User: My target is an Lrp/AsnC ligand binding domain-containing protein from Phyllobacteriaceae: MKPVFVQLRCQPGKTYEVADALYKREIASELYSTSGDYDLLLKVYIEDGVDVGKFINDNVANIPGIVRSLTTLTFRAF

My starting design is an antibody Fv: VH: EVQLVQSGAEVKKPGASVKVSCKASGFIITGNYFHWVRQRPGQGLEWIGWIRTRVGYPMFDPKFQGKARITVDASISTAYLELSRLRSDDTAVYYCSRRQLAYWGQGTLVTVSS VL: AVVMTQTPLSLPVTLGQPASISCKSSQSDVDSNGNNLFNWFQQRPGQSPKRLIYLVTIRDSGVPDRFSGSGSGTDFTLKISRVEAEDLGVYYCWQLFGDLDTFGQGTKLEIK

Predicted complex (target, then binder):
């Protein structure tokens, strides 16, 4: 099982509400506020055989306050 | 696979204490919460409380406040439920669970009898 | 305190027929940020509970598509389109309100 990273751009003033929602869903392994073009960095572990796109749509993208997201798959930890 | 393995059955007398362990393996060791749930004989599920593994402050259902303690040892990916001042109606199977109750331990039977 | 009420408490069925279980909460979740953190669980005899559905409608991995969840506000429903022998057991609804989890009292699905 490998981590997936998701960067989230939030509506102005909505970042903490989005973070709280991710937190209460208990899917975040790690969750950070960030500077730059995105507001949040989410690390999530997804079970083998699960459609990653569907998982993100079902558990992340439907949270009110998210403007856009970037999902980064991983291949190897060093 | 993801596993939650609990300590073995316990027999206690009224007034004693018990400490149940739950060891996590697989990706759930990186999760943020341990939940504890009990099921008394022939009855439904009762949520006891949770602990966040990174922040360390437990939350409890009010009926368990002061009776239950939940701790975690992150170095061995293990959570503990401690119950004090046991009564016969504390006889139950105690489950640990993670990731919004997606993963469940096998349960630990605690029997309280005189 | 929030109360989750399931109906019926016992549901006798014939294999191959549909089944439906209702769960009503005494309060709507007022600080969900648009999220209904509502799950359904199955407990087969002698086993640990298993999560079937989360976020009202989403089936967990490996859960057959004969299971479906629906509802909003205070009223939620679990449906089984065609009951199989492996579906017998007790079903629980669950909801997160604030920082506290609450289970319904359970519905036993059993053979007529």
């Amino acid at each position: 099982m490998k981590p997936v990273f998701v960067q989230l751009r939030c509506q102005p003033g909505k970042t903490y509400e989005v973070a709280d929602a991710l937190y209460k869903r208990e899917i975040a392994s790690e969750l950070y506020s960030t500077s730059g073009d995105y507001d949040l960095l989410l690390k999530v572990y997804i079970e083998d055989g699960v459609d990653v796109g569907k998982f993100i749509n079902d558990n992340v993208a439907n949270i009110p306050g998210i403007v856009r997201s970037l999902t980064t798959l991983t291949f190897r930890a060093f | 696979e993801v596993q939650l393995v609990q300590s073995g059955a316990e027999v206690k007398k009224p007034g004693a204490s018990v400490k149940v362990s739950c060891k996590a393996s697989g990706f759930i060791i990186t999760g943020n919460y341990f939940h504890w749930v009990r099921q008394r004989p022939g009855q439904g599920l009762e949520w006891i409380g949770w602990i966040r593994t990174r922040v360390g402050y437990p939350m409890f259902d009010p009926k368990f406040q002061g009776k239950a303690r939940i701790t975690v040892d992150a170095s061995i990916s293990t959570a503990y439920l401690e119950l004090s001042r046991l009564r016969s109606d504390d006889t139950a199977v105690y489950y640990c669970s993670r990731r919004q109750l997606a993963y469940w331990g096998q349960g630990t039977l605690v029997t309280v009898s005189s | 305190a929030v109360v989750m009420t399931q109906t019926p408490l016992s549901l006798p069925v014939t294999l191959g027929q549909p089944a439906s279980i209702s769960c009503k909460s005494s309060q709507s979740d007022v600080d969900s940020n648009g999220n209904n953190l509502f799950n359904w669980f199955q407990q087969r005899p002698g086993q640990s509970p298993k999560r079937l559905i989360y976020l009202v409608t989403i089936r967990d991995s490996g859960v057959p598509d004969r299971f479906s969840g629906s509802g909003s506000g205070t009223d939620f429903t679990l449906k089984i389109s065609r009951v199989e022998a492996e579906d017998l057991g007790v079903y629980y609804c669950w909801q997160l309100f604030g920082d506290l989890d609450t289970f319904g009292q359970g519905t036993k699905l059993e053979i007529k």

How does it sit?

Advisor: Every structure and binding effect here is a computational prediction, not a measurement. Numbering is sequential along each chain.

Heavy-chain Y33, H35 and Q100 surround the target's loop residue E26, while heavy-chain Y33 and R52 meet target Y23. Heavy-chain F27 rests on target M1, and heavy-chain T30, R99 and Y103 hydrogen-bond to the target's S29, Y45 backbone and E47, respectively. Along the target's helices, light-chain L37 and L96 cover target K24, light-chain L55 meets target R25, and light-chain I58 and Y54 reach target D58 and N59.

User: With heavy-chain F27->M, Y33->M and R52->L plus light-chain L96->I, would binding suffer?

Advisor: Yes, predicted binding suffers, so the starting design remains the current lead. Heavy-chain M27 and M33 keep target M1 and E26, but heavy-chain M33 and L52 let go of target Y23, and light-chain I96 loses target K24. New contacts elsewhere apparently fail to compensate, though no single mutation can be blamed.

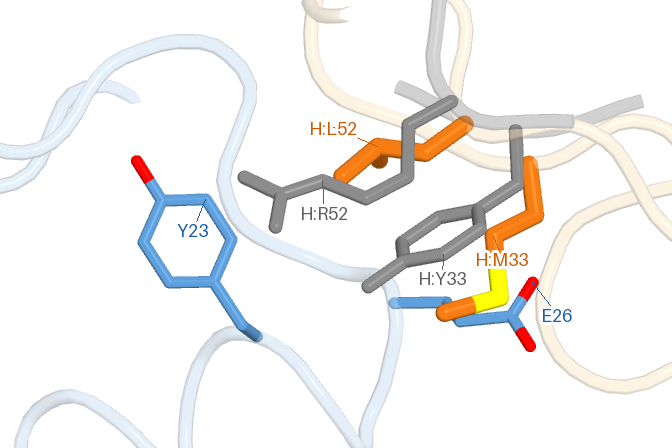
Heavy-chain Y33->M and R52->L, old side chains gray and new ones orange, with target Y23 and E26 in blue. The close-ups each come from a single predicted structure, whose polar contacts are dashed; a bond that most other predictions lack is treated as absent in the text.

User: Would heavy-chain T30->L and Q100->M strengthen the grip?

Advisor: Yes, modelled binding strengthens, and this becomes the current lead. Heavy-chain L30 gives up the hydrogen bond to target S29. Heavy-chain M100 trades a bond to the target's K24 backbone for packing against R25 and still holds target E26, which the backbone of heavy-chain R99 now bonds too. The added packing may help, but the mutations' shares are unresolved.

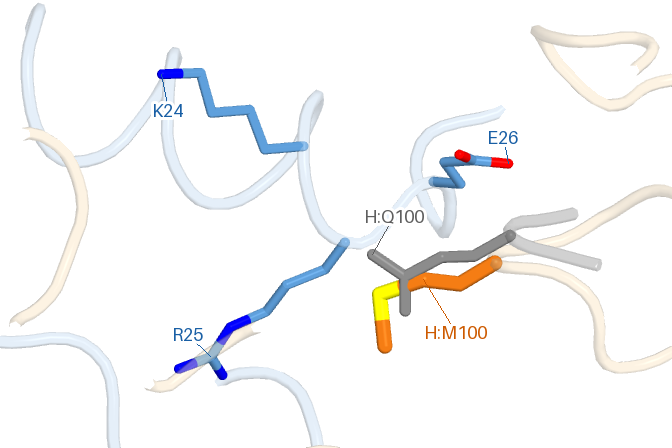
Heavy-chain Q100->M beside target K24, R25 and E26.

User: Would a variant with heavy-chain F27->I and L30->E be preferred over the current lead?

Advisor: No; neither is predicted to bind better, so the lead stays. In the lead, heavy-chain F27 spans target M1, Y45 and E47; isoleucine keeps only E47, and heavy-chain E30 merely grazes the target. A new salt bridge from heavy-chain R99 to target E47 may help offset the lost packing.

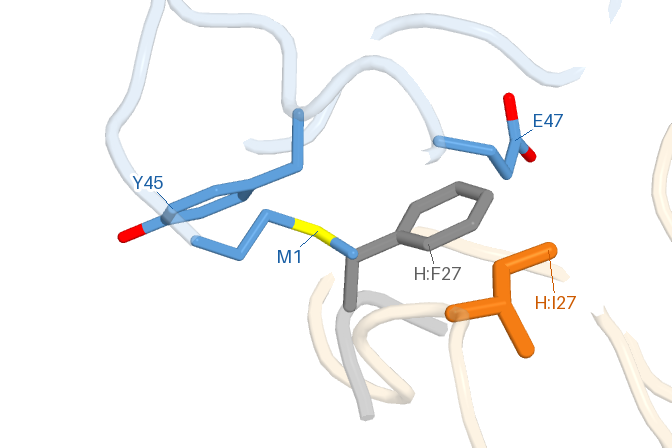
Heavy-chain F27->I with target M1, Y45 and E47.

User: Should light-chain N33->A go into affinity maturation?

Advisor: It is optional; computed binding seems unaffected, and it is left out. Alanine lies against target P64 as asparagine does, suggesting that the amide adds little.

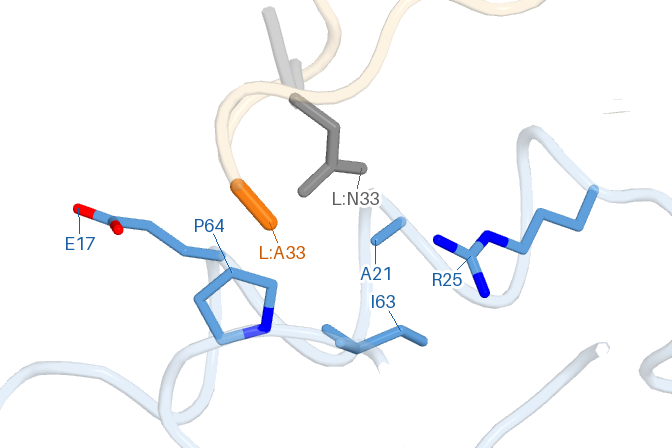
Light-chain N33->A with target residues including A21, I63 and P64.

User: True or false: heavy-chain Y103->E strengthens binding.

Advisor: False; predicted binding gets far weaker, so tyrosine stays. Its hydrogen bond to target E47 disappears, and glutamate finds no lasting partner. Placing a negative charge near E47 probably adds repulsion.

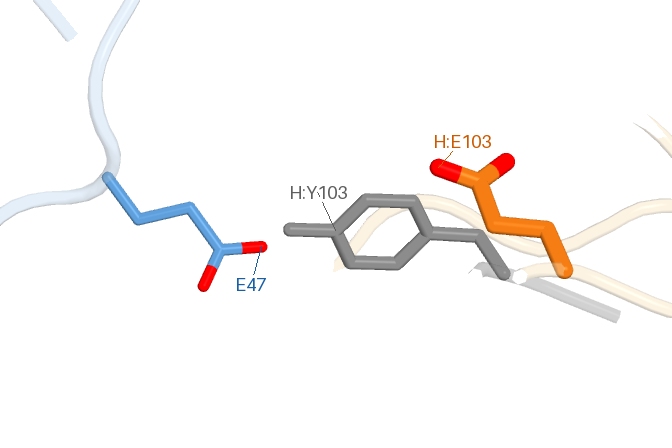
Heavy-chain Y103->E with target E47.

User: Would a heavy-chain L30->I variant lose grip?

Advisor: No, its modelled grip stays about the same, and the lead is unchanged. Heavy-chain I30 picks up target M1 while heavy-chain F27 loses it, which looks like an even exchange.

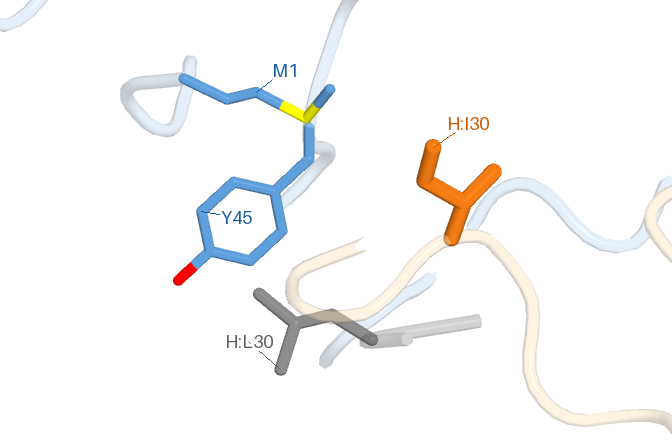
Heavy-chain L30->I with target M1 and Y45, the old binder laid onto the new pose.

User: If light-chain L55->Y were made, would binding suffer?

Advisor: Yes, it is expected to suffer, so leucine stays. Tyrosine keeps the contact with target R25 and adds packing and a hydrogen bond at target N59, but light-chain Y54 loses its own packing there. The larger ring may be crowding out a useful neighbour.

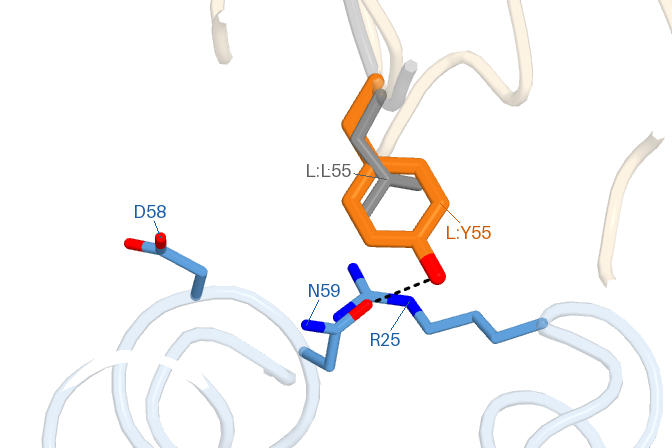
Light-chain L55->Y with target R25, D58 and N59.

User: Would heavy-chain F27->W, L30->F and R54->E with light-chain Y54->R strengthen the grip?

Advisor: No, the predicted grip weakens greatly, and the set is dropped. The pose shifts: heavy-chain W27 loses target M1, Y45 and E47, heavy-chain F30 only brushes target L31 and Y32, and heavy-chain E54 loses a faint contact with target S29. Light-chain R54 leaves target N59 for the target's R25 backbone and E26. With so much moving, individual effects cannot be separated.

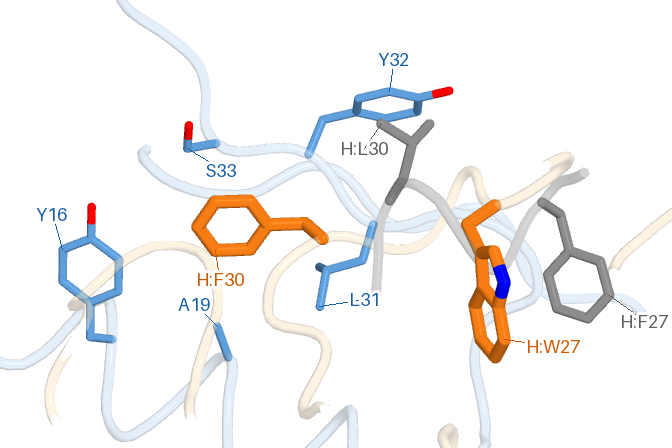
Heavy-chain F27->W and L30->F with target residues including L31 and Y32, the old binder laid onto the new pose.

User: Would heavy-chain H35->G be preferred over the current lead?

Advisor: No, the lead is computed to bind far better. Glycine removes histidine's hydrogen bond and packing at target E26. Heavy-chain R99 and M100 and light-chain L96 also lose contacts, so the histidine seems to organize the surrounding interface.

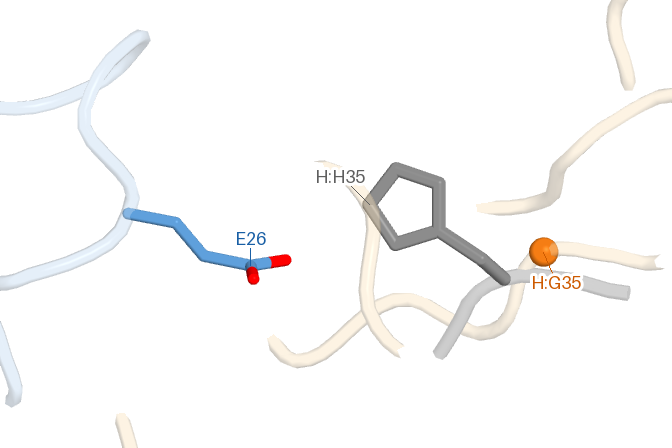
Heavy-chain H35->G with target E26.

User: Should heavy-chain L30->F alone go into affinity maturation?

Advisor: Yes; it seems to boost predicted binding and joins the current lead. Where leucine only skims target S29, phenylalanine lies against target M1 and Y45, and its backbone bonds to S29. Heavy-chain F27, N32 and R99 gain contacts with target I46, S29 and F55, respectively. The ring plausibly fills this patch better than leucine, isoleucine or glutamate, a benefit hidden in the earlier combination.

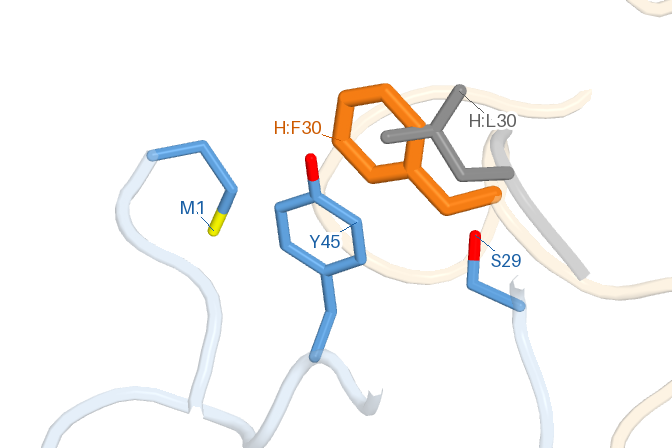
Heavy-chain L30->F with target M1, S29 and Y45.

User: True or false: heavy-chain R99->W strengthens binding.

Advisor: False; modelled binding falls sharply, so arginine stays. The backbone bond to target E26 survives, but packing against target I27 and F55 goes, and heavy-chain F27 loses target I46. A rigid, bulky ring probably cannot follow arginine's flexible path.

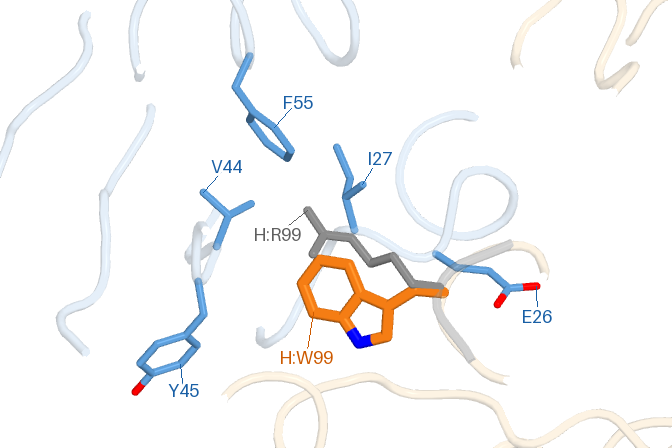
Heavy-chain R99->W with target residues including E26, I27 and F55.

User: Would a light-chain L55->D variant lose grip?

Advisor: Yes, its predicted grip loosens greatly, and it is discarded. Aspartate loses leucine's packing against target R25, forms no salt bridge and barely reaches target N62. Together with the tyrosine result, this suggests the position suits a medium-sized nonpolar side chain, despite arginine's charge.

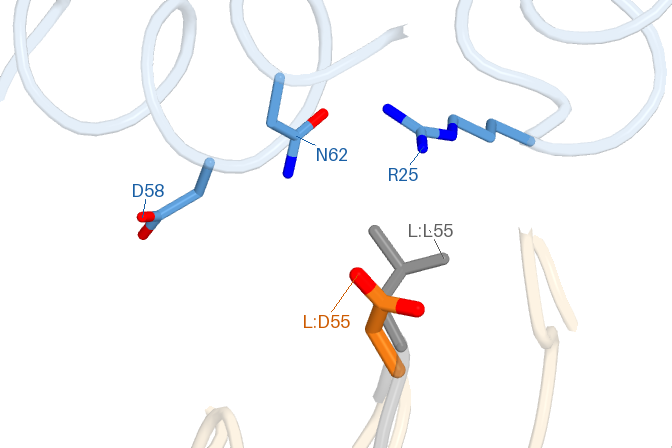
Light-chain L55->D with target R25, D58 and N62.

User: With heavy-chain I28->V and light-chain G34->Y, would binding suffer?

Advisor: Yes, computed binding suffers, so the lead stands. Neither original residue holds the target; heavy-chain V28 now meets target Y45, and light-chain Y34 grazes target P64. Heavy-chain N32 loses its bond to the target's S29 backbone, but the contacts do not clearly explain the decline.

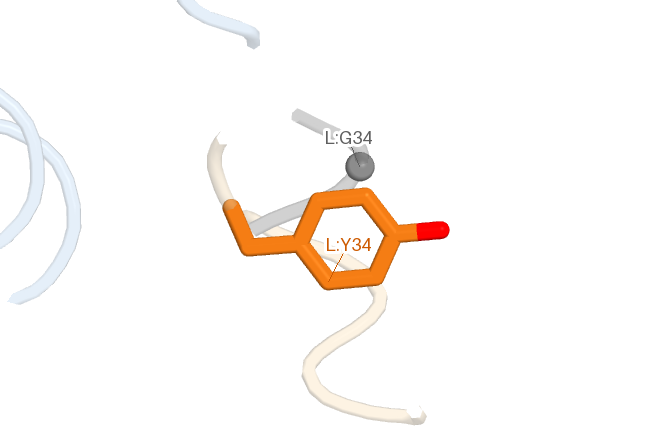
Light-chain G34->Y, the old binder laid onto the new pose, with no target residue close enough to draw.

User: Would heavy-chain Y33->F and M100->N with light-chain G34->Y and L96->K strengthen the grip?

Advisor: Yes, predicted binding strengthens, and all four enter the current lead. Light-chain K96 exchanges packing against target K24 for a salt bridge with target E26. Heavy-chain N100 replaces methionine's packing at target R25 with hydrogen bonds to the target's K24 and R25 backbone, while holding E26. Heavy-chain F33 keeps target Y23 and E26. Light-chain Y34 makes only glancing contacts, though light-chain N35 and L37 gain target A21 and R25. Better polar pairing around target E26 is a plausible cause, but this round isolates no mutation.

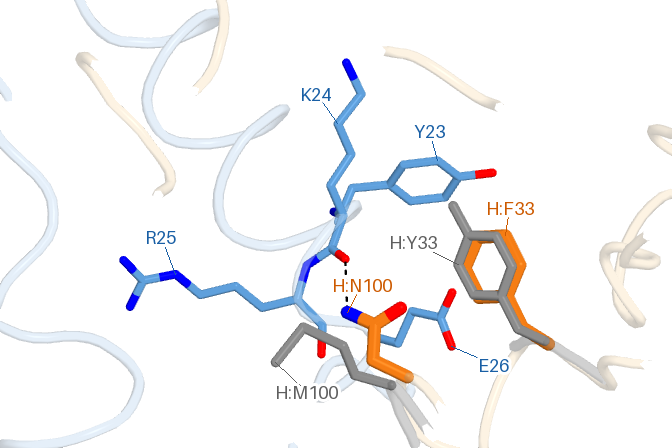
Heavy-chain M100->N and Y33->F with target Y23, K24, R25 and E26.

User: Would heavy-chain R52->T with light-chain N33->E be preferred over the current lead?

Advisor: No; neither design is expected to bind better, so the lead stays. Heavy-chain T52 loses arginine's hydrogen bond and most of its contact with target Y23, while light-chain position 33 has no steady partner either way. That bond may therefore be dispensable here.

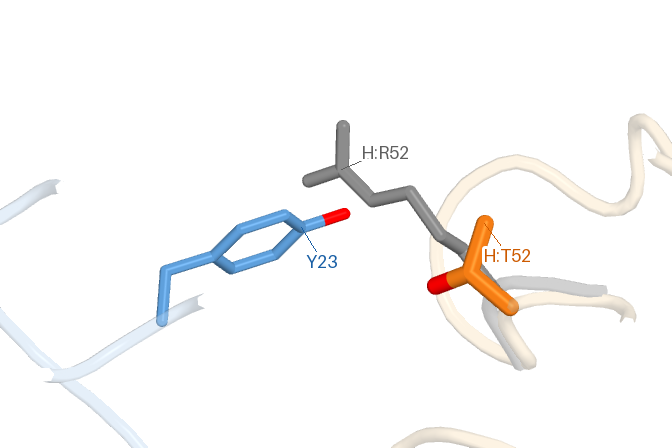
Heavy-chain R52->T with target Y23.

User: Which design comes out best overall?

Advisor: The current lead, with heavy-chain T30->F, Y33->F and Q100->N and light-chain G34->Y and L96->K, is predicted to bind far better than the start, with a confidently modelled interface.

Its sequence is: VH: EVQLVQSGAEVKKPGASVKVSCKASGFIIFGNFFHWVRQRPGQGLEWIGWIRTRVGYPMFDPKFQGKARITVDASISTAYLELSRLRSDDTAVYYCSRRNLAYWGQGTLVTVSS VL: AVVMTQTPLSLPVTLGQPASISCKSSQSDVDSNYNNLFNWFQQRPGQSPKRLIYLVTIRDSGVPDRFSGSGSGTDFTLKISRVEAEDLGVYYCWQKFGDLDTFGQGTKLEIK

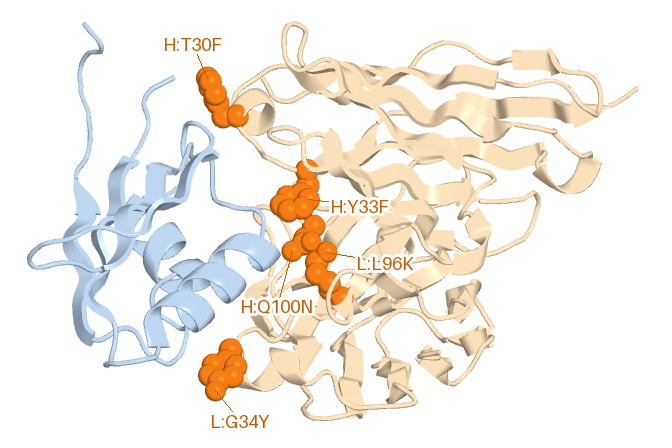
The final complex, target pale blue and binder pale orange, with side chains that differ from the start as orange spheres.

User: What does this target want from a binder?

Advisor: The predictions favor enclosing target E26 with heavy-chain H35, an aromatic ring at heavy-chain 33, a small amide at heavy-chain 100 and a positive charge at light-chain 96, although the best residues at those last three positions are supported only as a group. They also favor phenylalanines at heavy-chain 27 and 30 over target M1 and Y45, with the clearest evidence at 30.

Further out, they favor keeping flexible heavy-chain R99 by target I27, hydrogen-bonding heavy-chain Y103 at target E47, nonpolar light-chain L55 against target R25 and probably light-chain Y54 at target N59. Light-chain 33 looks tolerant. They argue against stripping away the heavy-chain H35 side chain, putting acids at heavy-chain 103 or light-chain 55, and placing bulky rings at heavy-chain 99 or light-chain 55.